Researcher: The target is an STI1 domain-containing protein from Fungi incertae sedis.

Target sequence: MAVHEAEKDADRCIELDSTFVRGYIRKAAVQLIKREFTEAIDTLKLAQEHDKDGKCSREIQQQLMKAYSAMNPTGNGESQEEVLKRAAQDPEVQRILSDPVMQQILQQMQADPKAAQEHLKNPQVAANIRKLMSAGIIRMA

Starting binder: QSLLEFFIDFFAKAEKYSGRFDKETRRFLREAQAAAKKLKALEAAGESPEERRKLTVNLMLLFLYNMNVLRRVLAELAAEAQ

Predicted structure:
Amino acid sequence: MAVHEAEKDADRCIELDSTFVRGYIRKAAVQLIKREFTEAIDTLKLAQEHDKDGKCSREIQQQLMKAYSAMNPTGNGESQEEVLKRAAQDPEVQRILSDPVMQQILQQMQADPKAAQEHLKNPQVAANIRKLMSAGIIRMA
Amino acid sequence: QSLLEFFIDFFAKAEKYSGRFDKETRRFLREAQAAAKKLKALEAAGESPEERRKLTVNLMLLFLYNMNVLRRVLAELAAEAQ
């Protein structure tokens, strides 16, 4: 299949030249598709070590951010399904998401991110948003 | 606009970009659309208030997850256009 062939190609590139930065980037991309996030981060750090000139720095950083975002904020490589199931059963998350005022605020976040920032001036809204972030549901940065 | 109408409109928008989603995100989008259809049927019947509440919370979760992914995809498209 395409993923299996891409993996073999990436491994072959690294075998031919272990300092070929783009070989590591290709391997990390395959690892991200396979949801091997810890392995992808390790591979991207190797790419960084070989990128002495920094010519691939932006691409490596973008892929690192993809990998960290897939793992964080819940840590530990937990799948998105596991995050959503745990959040759905959290009584505080249920309370926040059942609140019509919070539902309206969260709808606004999709249409107008600046409106979301204004709501953070209200301490209770900020606490609710922080709870949703720590539960892995919202990523603000 | 009702909350249910909002969900339906948002997930239709997200579907336009689903070619850029990973497999798990596409599955969650399909689950969200199925849940919205079920909620619509339950609201029309006027029954099952506890199930409607649970579906609403689940739809809020799926909306927030897909909003995060859609935001990232749109930023990537903007960067590619530069």

Modeller: Every structure and binding effect here is a prediction, presumably a reasonable guess, and none is measured.

Researcher: The first mutant combines K13H, E24S, L64M and E76M in the binder. Lys13 grazes target Gln110, Glu24 meets target Gln80 and Glu81, Leu64 packs against target Leu106, Ile137 and Ile138, and Glu76 has no steady contact. What happens?

Modeller: It is predicted to bind far worse than the start, with no reliable placement on the target. Methionine may fit that hydrophobic patch poorly, but four substitutions share the blame.

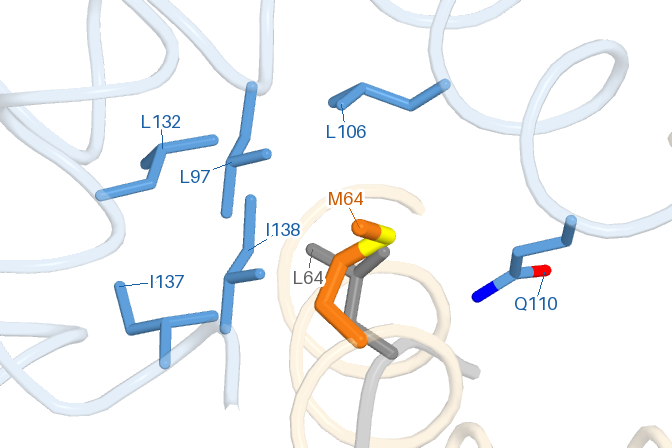
L64M near target Leu106, Ile137 and Ile138, with the old side chain gray, the new one orange and target residues blue. The close-ups each come from a single predicted structure, whose polar contacts are dashed; the text goes by what most predictions agree on, which may be fewer bonds.

Researcher: What about L61I? Leu61, on the binder's third helix, touches target Ala87, Ala88, Leu97 and Ile137.

Modeller: It is computed to be favorable and becomes the running best. Isoleucine trades target Ala87 for Leu84 and keeps the rest. Branching nearer the backbone probably suits this nonpolar surface.

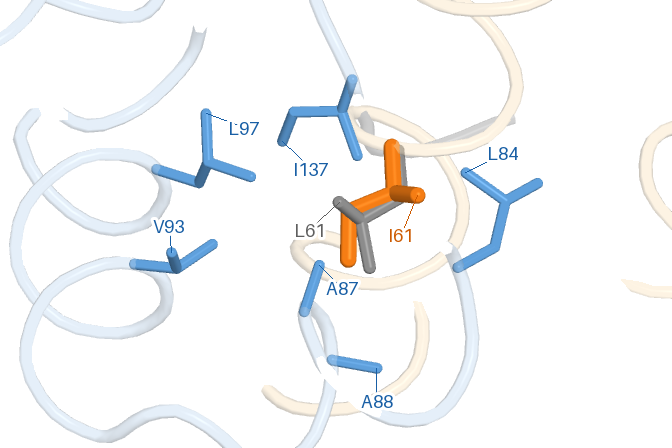
L61I among target Leu84, Ala88, Leu97 and Ile137.

Researcher: And R53L with N68H? Arg53 brushes target Ser98, while Asn68 hydrogen-bonds to the target backbone at Ile137 and Arg139.

Modeller: The pair underperforms the running best in silico. Leu53 rests against target Ser98 and His68 against target Arg139, but both hydrogen bonds vanish, which may be the cost.

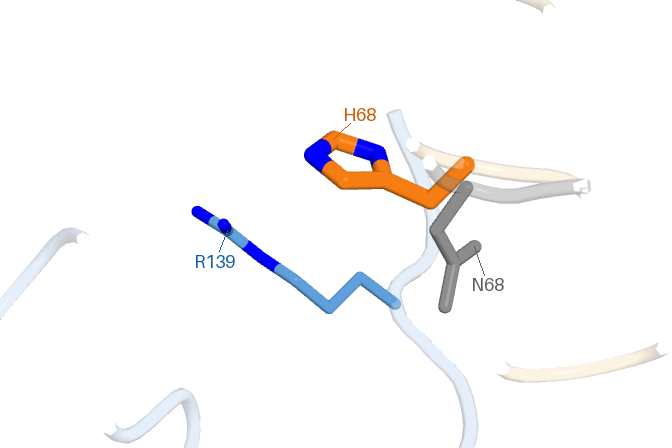
N68H beside target Arg139, with the old binder laid onto the new pose.

Researcher: Take E24Q, L62V, F63E and N68G. Glu24 bonds to the target backbone at Gln80 and Glu81, Leu62 skims target Leu84, Phe63 lies against target Leu106, Gln107 and Gln110, and Asn68 makes those backbone bonds.

Modeller: This set is predicted to be very harmful. No convincing complex forms. Replacing an aromatic ring with a charge and deleting the amide at 68 are both plausible causes.

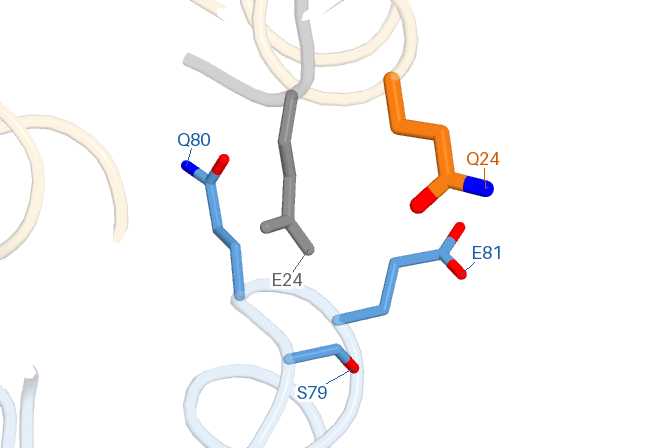
E24Q near target Ser79, Gln80 and Glu81.

Researcher: How about N68D alone, at that same link to the target's loop?

Modeller: Binding is predicted to be far worse. Asp68 holds no steady contact, the pose moves, and binder Phe63 leaves target Leu106. Aspartate matches asparagine in size but cannot donate hydrogen bonds, so the loop probably needs a well-placed donor.

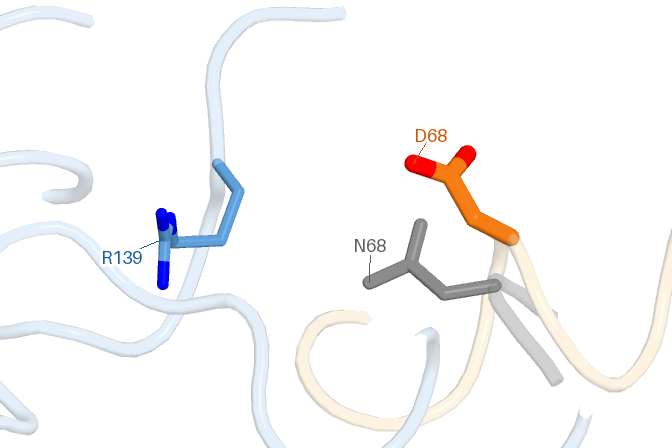
N68D by target Arg139, with the old binder laid onto the new pose.

Researcher: What of E24Y with M60I? Glu24 sits against target Gln80, and Met60 against target Leu97, Gln103 and Leu106.

Modeller: They are computed to be strongly unfavorable, and the binder's position becomes uncertain. Isoleucine may lack methionine's flexible reach, though the bulky tyrosine could also be responsible.

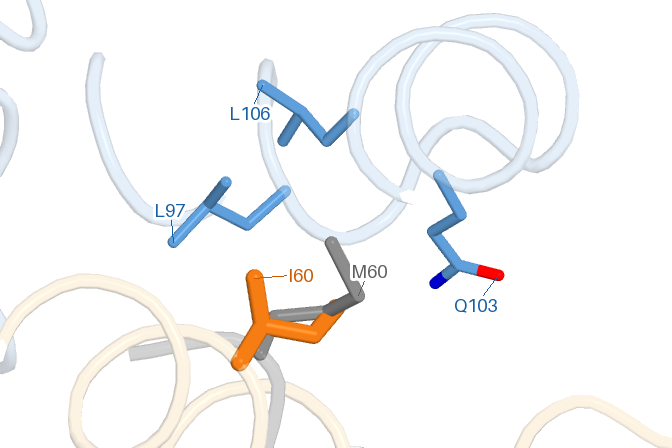
M60I near target Leu97, Gln103 and Leu106.

Researcher: And L3N? Leu3, on the binder's first helix, leans on target Gln103 and Gln107.

Modeller: In silico, it underperforms the running best by a wide margin. Asn3 hydrogen-bonds to both glutamines, so the contacts don't readily explain the drop. Perhaps the bonds don't repay the lost packing in this pose.

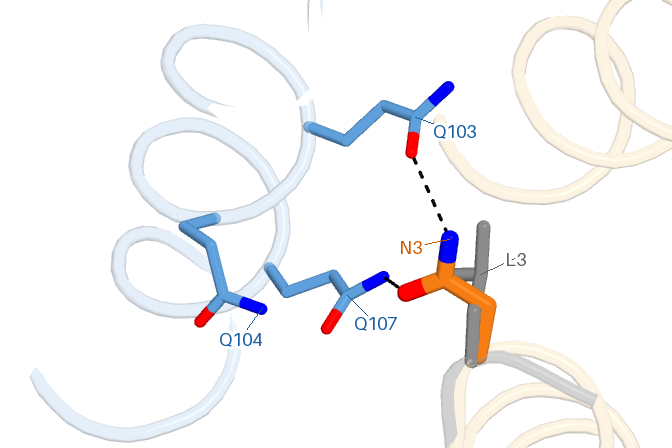
L3N beside target Gln103 and Gln107, with the old binder laid onto the new pose.

Researcher: Consider A12G, A36L, L74I and L77A, none at a position that steadily touches the target.

Modeller: They are predicted to be harmless but no help, so the running best stands. All four stay off the interface, which probably explains it, though some contacts elsewhere rearrange.

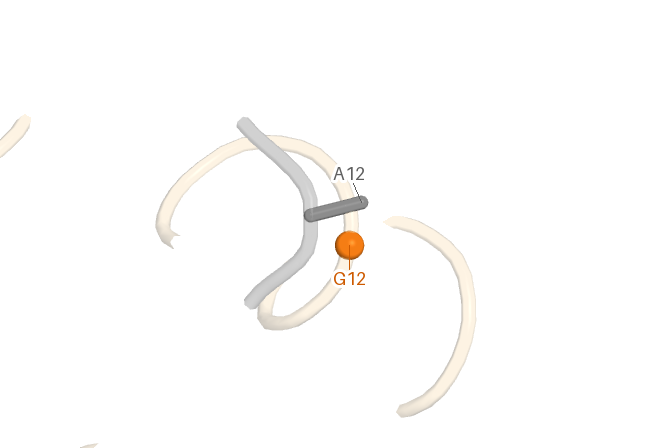
A12G, with no target residue close enough to draw.

Researcher: What about E24K with L64N? Glu24 lies near target Glu81, and Leu64 covers target Leu106, Ile137 and Ile138.

Modeller: This mutant is predicted to bind much worse, with no dependable pose. Lysine removes a like-charge pairing, but any benefit may be swamped by burying a polar amide against hydrophobic side chains.

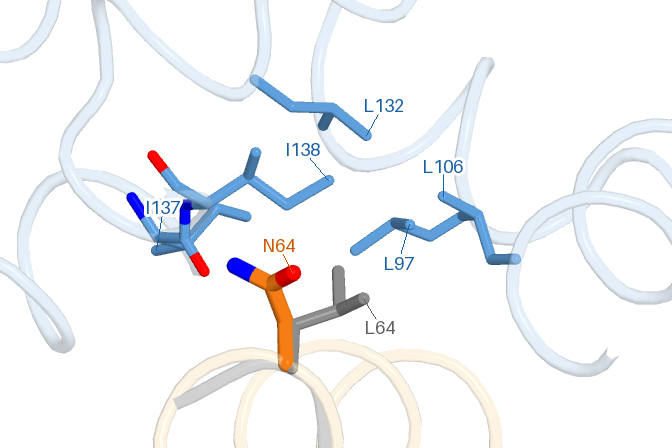
L64N near target Leu106, Ile137 and Ile138, laid onto the earlier pose.

Researcher: And K37R with S48D? Neither old residue has a lasting target contact.

Modeller: Predicted binding is about the same, and neither is kept. Both remain off the interface. Binder Asn68 loses its bond to target Ile137, so that bond alone seems dispensable.

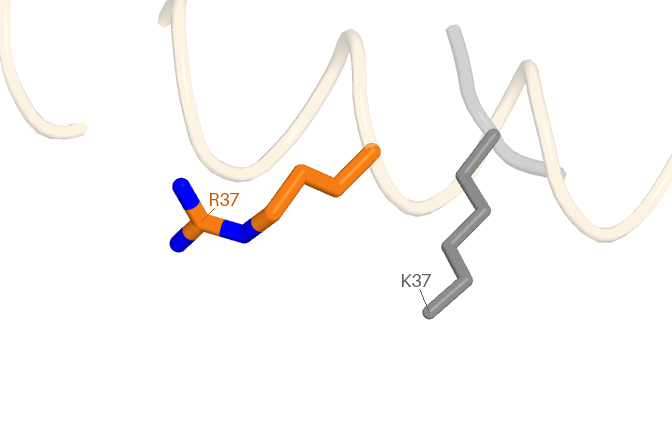
K37R, with no target residue within drawing range.

Researcher: How do M67Y and N68Y fare? Met67 touches target Met109 and Gln110, and Asn68 holds the target's loop.

Modeller: They are computed to be highly unfavorable. The binder finds no clear docking position, possibly because two large rings crowd the interface and the amide's bonds are lost.

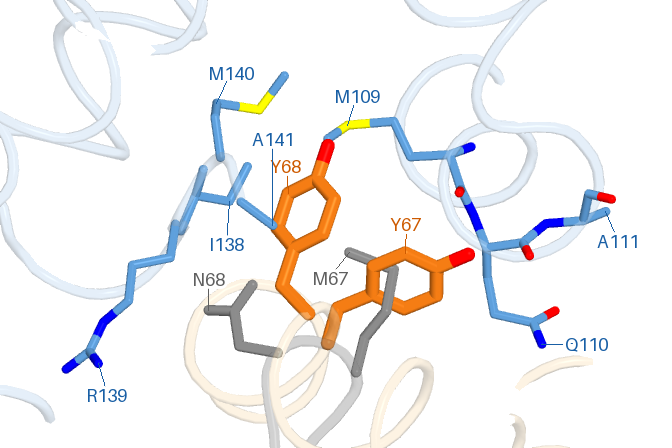
M67Y and N68Y near target Met109, Gln110 and Arg139, laid onto the earlier pose.

Researcher: Take F63R with L64E. Both old residues contact target Leu106, with Phe63 also reaching target Gln107 and Gln110, and Leu64 the two target isoleucines.

Modeller: These are predicted to be severely harmful, leaving no credible complex. Burying charges in the hydrophobic center probably costs too much lost hydration.

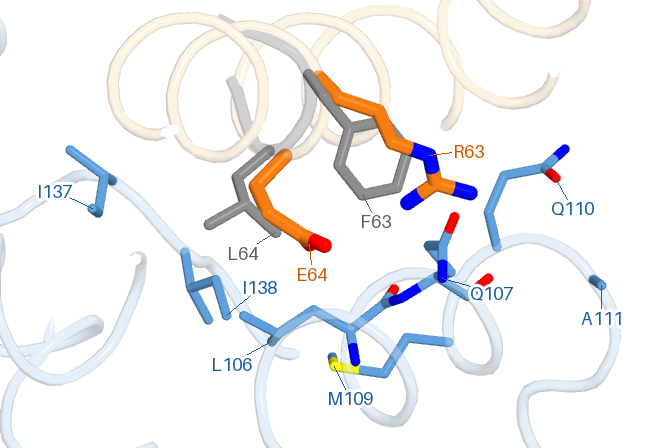
F63R and L64E near target Leu106, Gln107 and Ile137, laid onto the earlier pose.

Researcher: What about F28H with L64V? Phe28, on the binder's second helix, contacts target Gln80, Glu81 and Leu84, while Leu64 occupies the hydrophobic patch.

Modeller: The pair outperforms the running best in silico and replaces it. His28 hydrogen-bonds to target Glu81 and still touches Leu84, while Val64 keeps leucine's partners. The pose shifts, and binder Tyr65 gains packing and a backbone bond with target Ile137. Smaller valine may let the loop settle closer, but either substitution could deserve the credit.

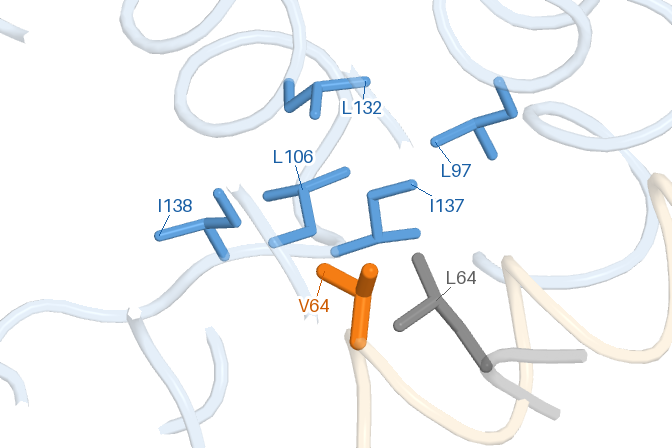
L64V among target Leu106, Ile137 and Ile138.

Researcher: And E24L with M60I? Glu24 still touches target Gln80, and Met60 target Leu97, Gln103 and Leu106.

Modeller: Much worse binding is predicted, without a trustworthy pose. M60I features in both such pairings, casting suspicion on it, but position 24 changes each time too.

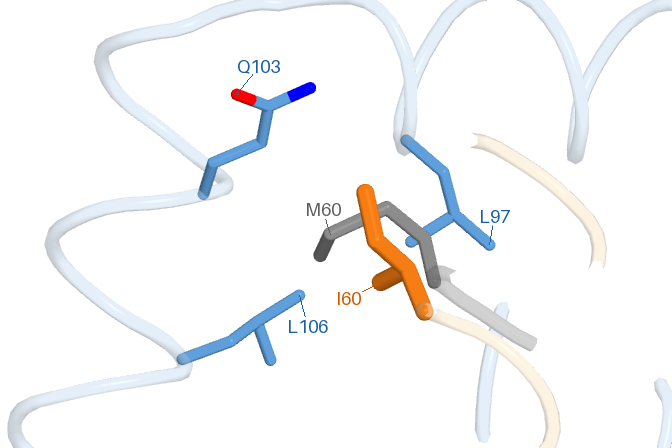
M60I beside target Leu97, Gln103 and Leu106.

Researcher: Consider L3N, E24D, K40R and K54R. Leu3 now contacts only target Gln103, Glu24 sits by target Gln80 and Glu81, and neither lysine steadily touches the target.

Modeller: This mutant is predicted to bind better and becomes the running best. Asn3 bonds to target Gln103, Gln107 and the Pro100 backbone. Shorter Asp24 withdraws from target Glu81, perhaps easing repulsion, and both new arginines stay clear. Binder Phe7 gains target Gln107, and binder Arg71 gains target Gln110. Since L3N alone was predicted to be very harmful earlier, its effect probably depends on the pose or accompanying substitutions.

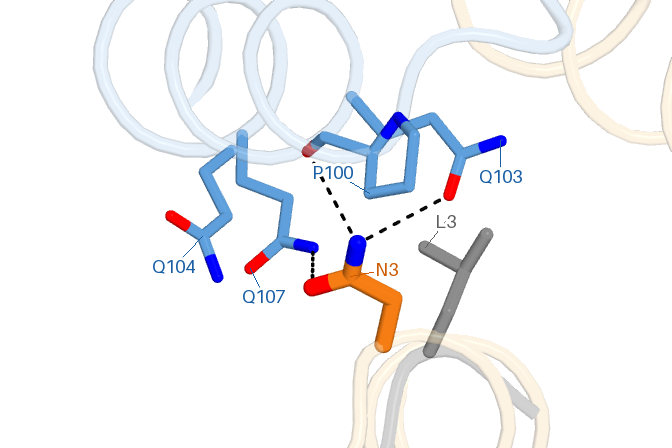
L3N near target Pro100, Gln103 and Gln107.

Researcher: What of R71F? Arg71 bonds to the target backbone at Met109 and Gln110 and rests on target Pro113.

Modeller: It is computed to be unfavorable. Phe71 packs against target Arg58, Gln110 and Pro113 but cannot donate hydrogen bonds, which this stretch of backbone seems to reward.

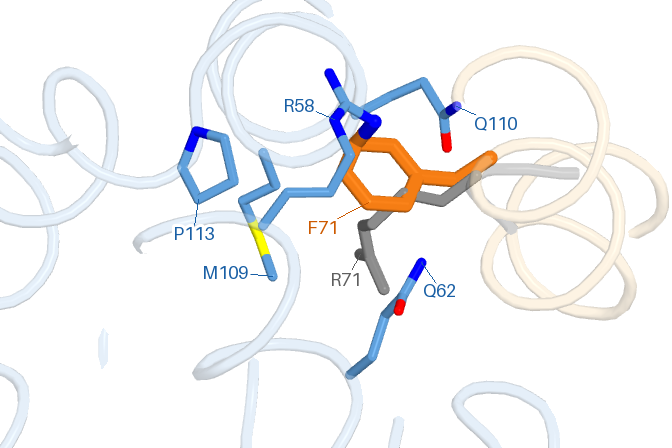
R71F near target Arg58, Gln110 and Pro113, with the old binder laid onto the new pose.

Researcher: And L70S with R71L? Leu70 just brushes target Gln110, and Arg71 makes those backbone bonds.

Modeller: In silico, they greatly underperform the running best. Ser70 loses contact and Leu71 touches only target Gln110. The missing hydrogen bonds again look costly, though serine may also weaken the helix.

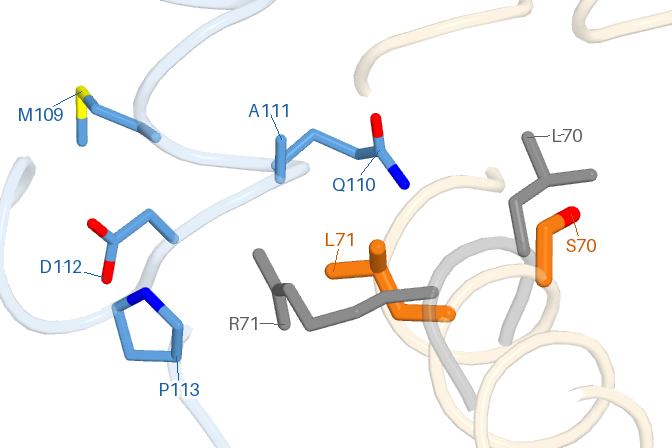
L70S and R71L near target Met109, Gln110 and Pro113.

Researcher: Which design is best overall?

Modeller: The one carrying L3N, E24D, F28H, K40R, K54R, L61I and L64V. It is predicted to bind far better than the start, with a confidently modelled interface.

Final binder: QSNLEFFIDFFAKAEKYSGRFDKDTRRHLREAQAAAKKLRALEAAGESPEERRRLTVNLMILFVYNMNVLRRVLAELAAEAQ

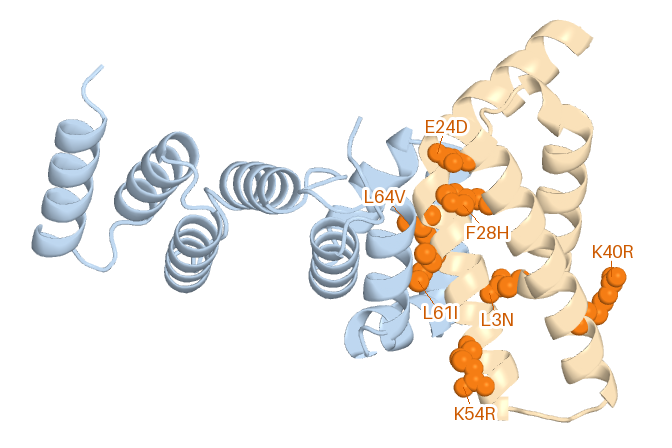
The whole final complex, with the target pale blue, the binder pale orange and substituted side chains as orange spheres.

Researcher: What does this target want from a binder?

Modeller: The predictions favor a hydrophobic third-helix face, with Met60, Ile61, Phe63, Val64 and Tyr65 covering target Leu84, Leu97, Leu106, Ile137 and Ile138. Beside it, they favor donors to the target backbone: Asn68 for Arg139, and Arg71 for Met109 and Gln110. At the rim, binder His28 and Arg27 pair with target Glu81, while binder Phe6, Phe7 and Phe10 rest on target Gln107 and Gln110. Asn3 and Asp24 are supported only in combination.

The predictions argue against an acid or ring at binder position 68, nonpolar replacements at 71 and, less certainly, isoleucine at 60 and polar or charged residues at 63 and 64. Substitutions confined to positions off the interface make little computed difference.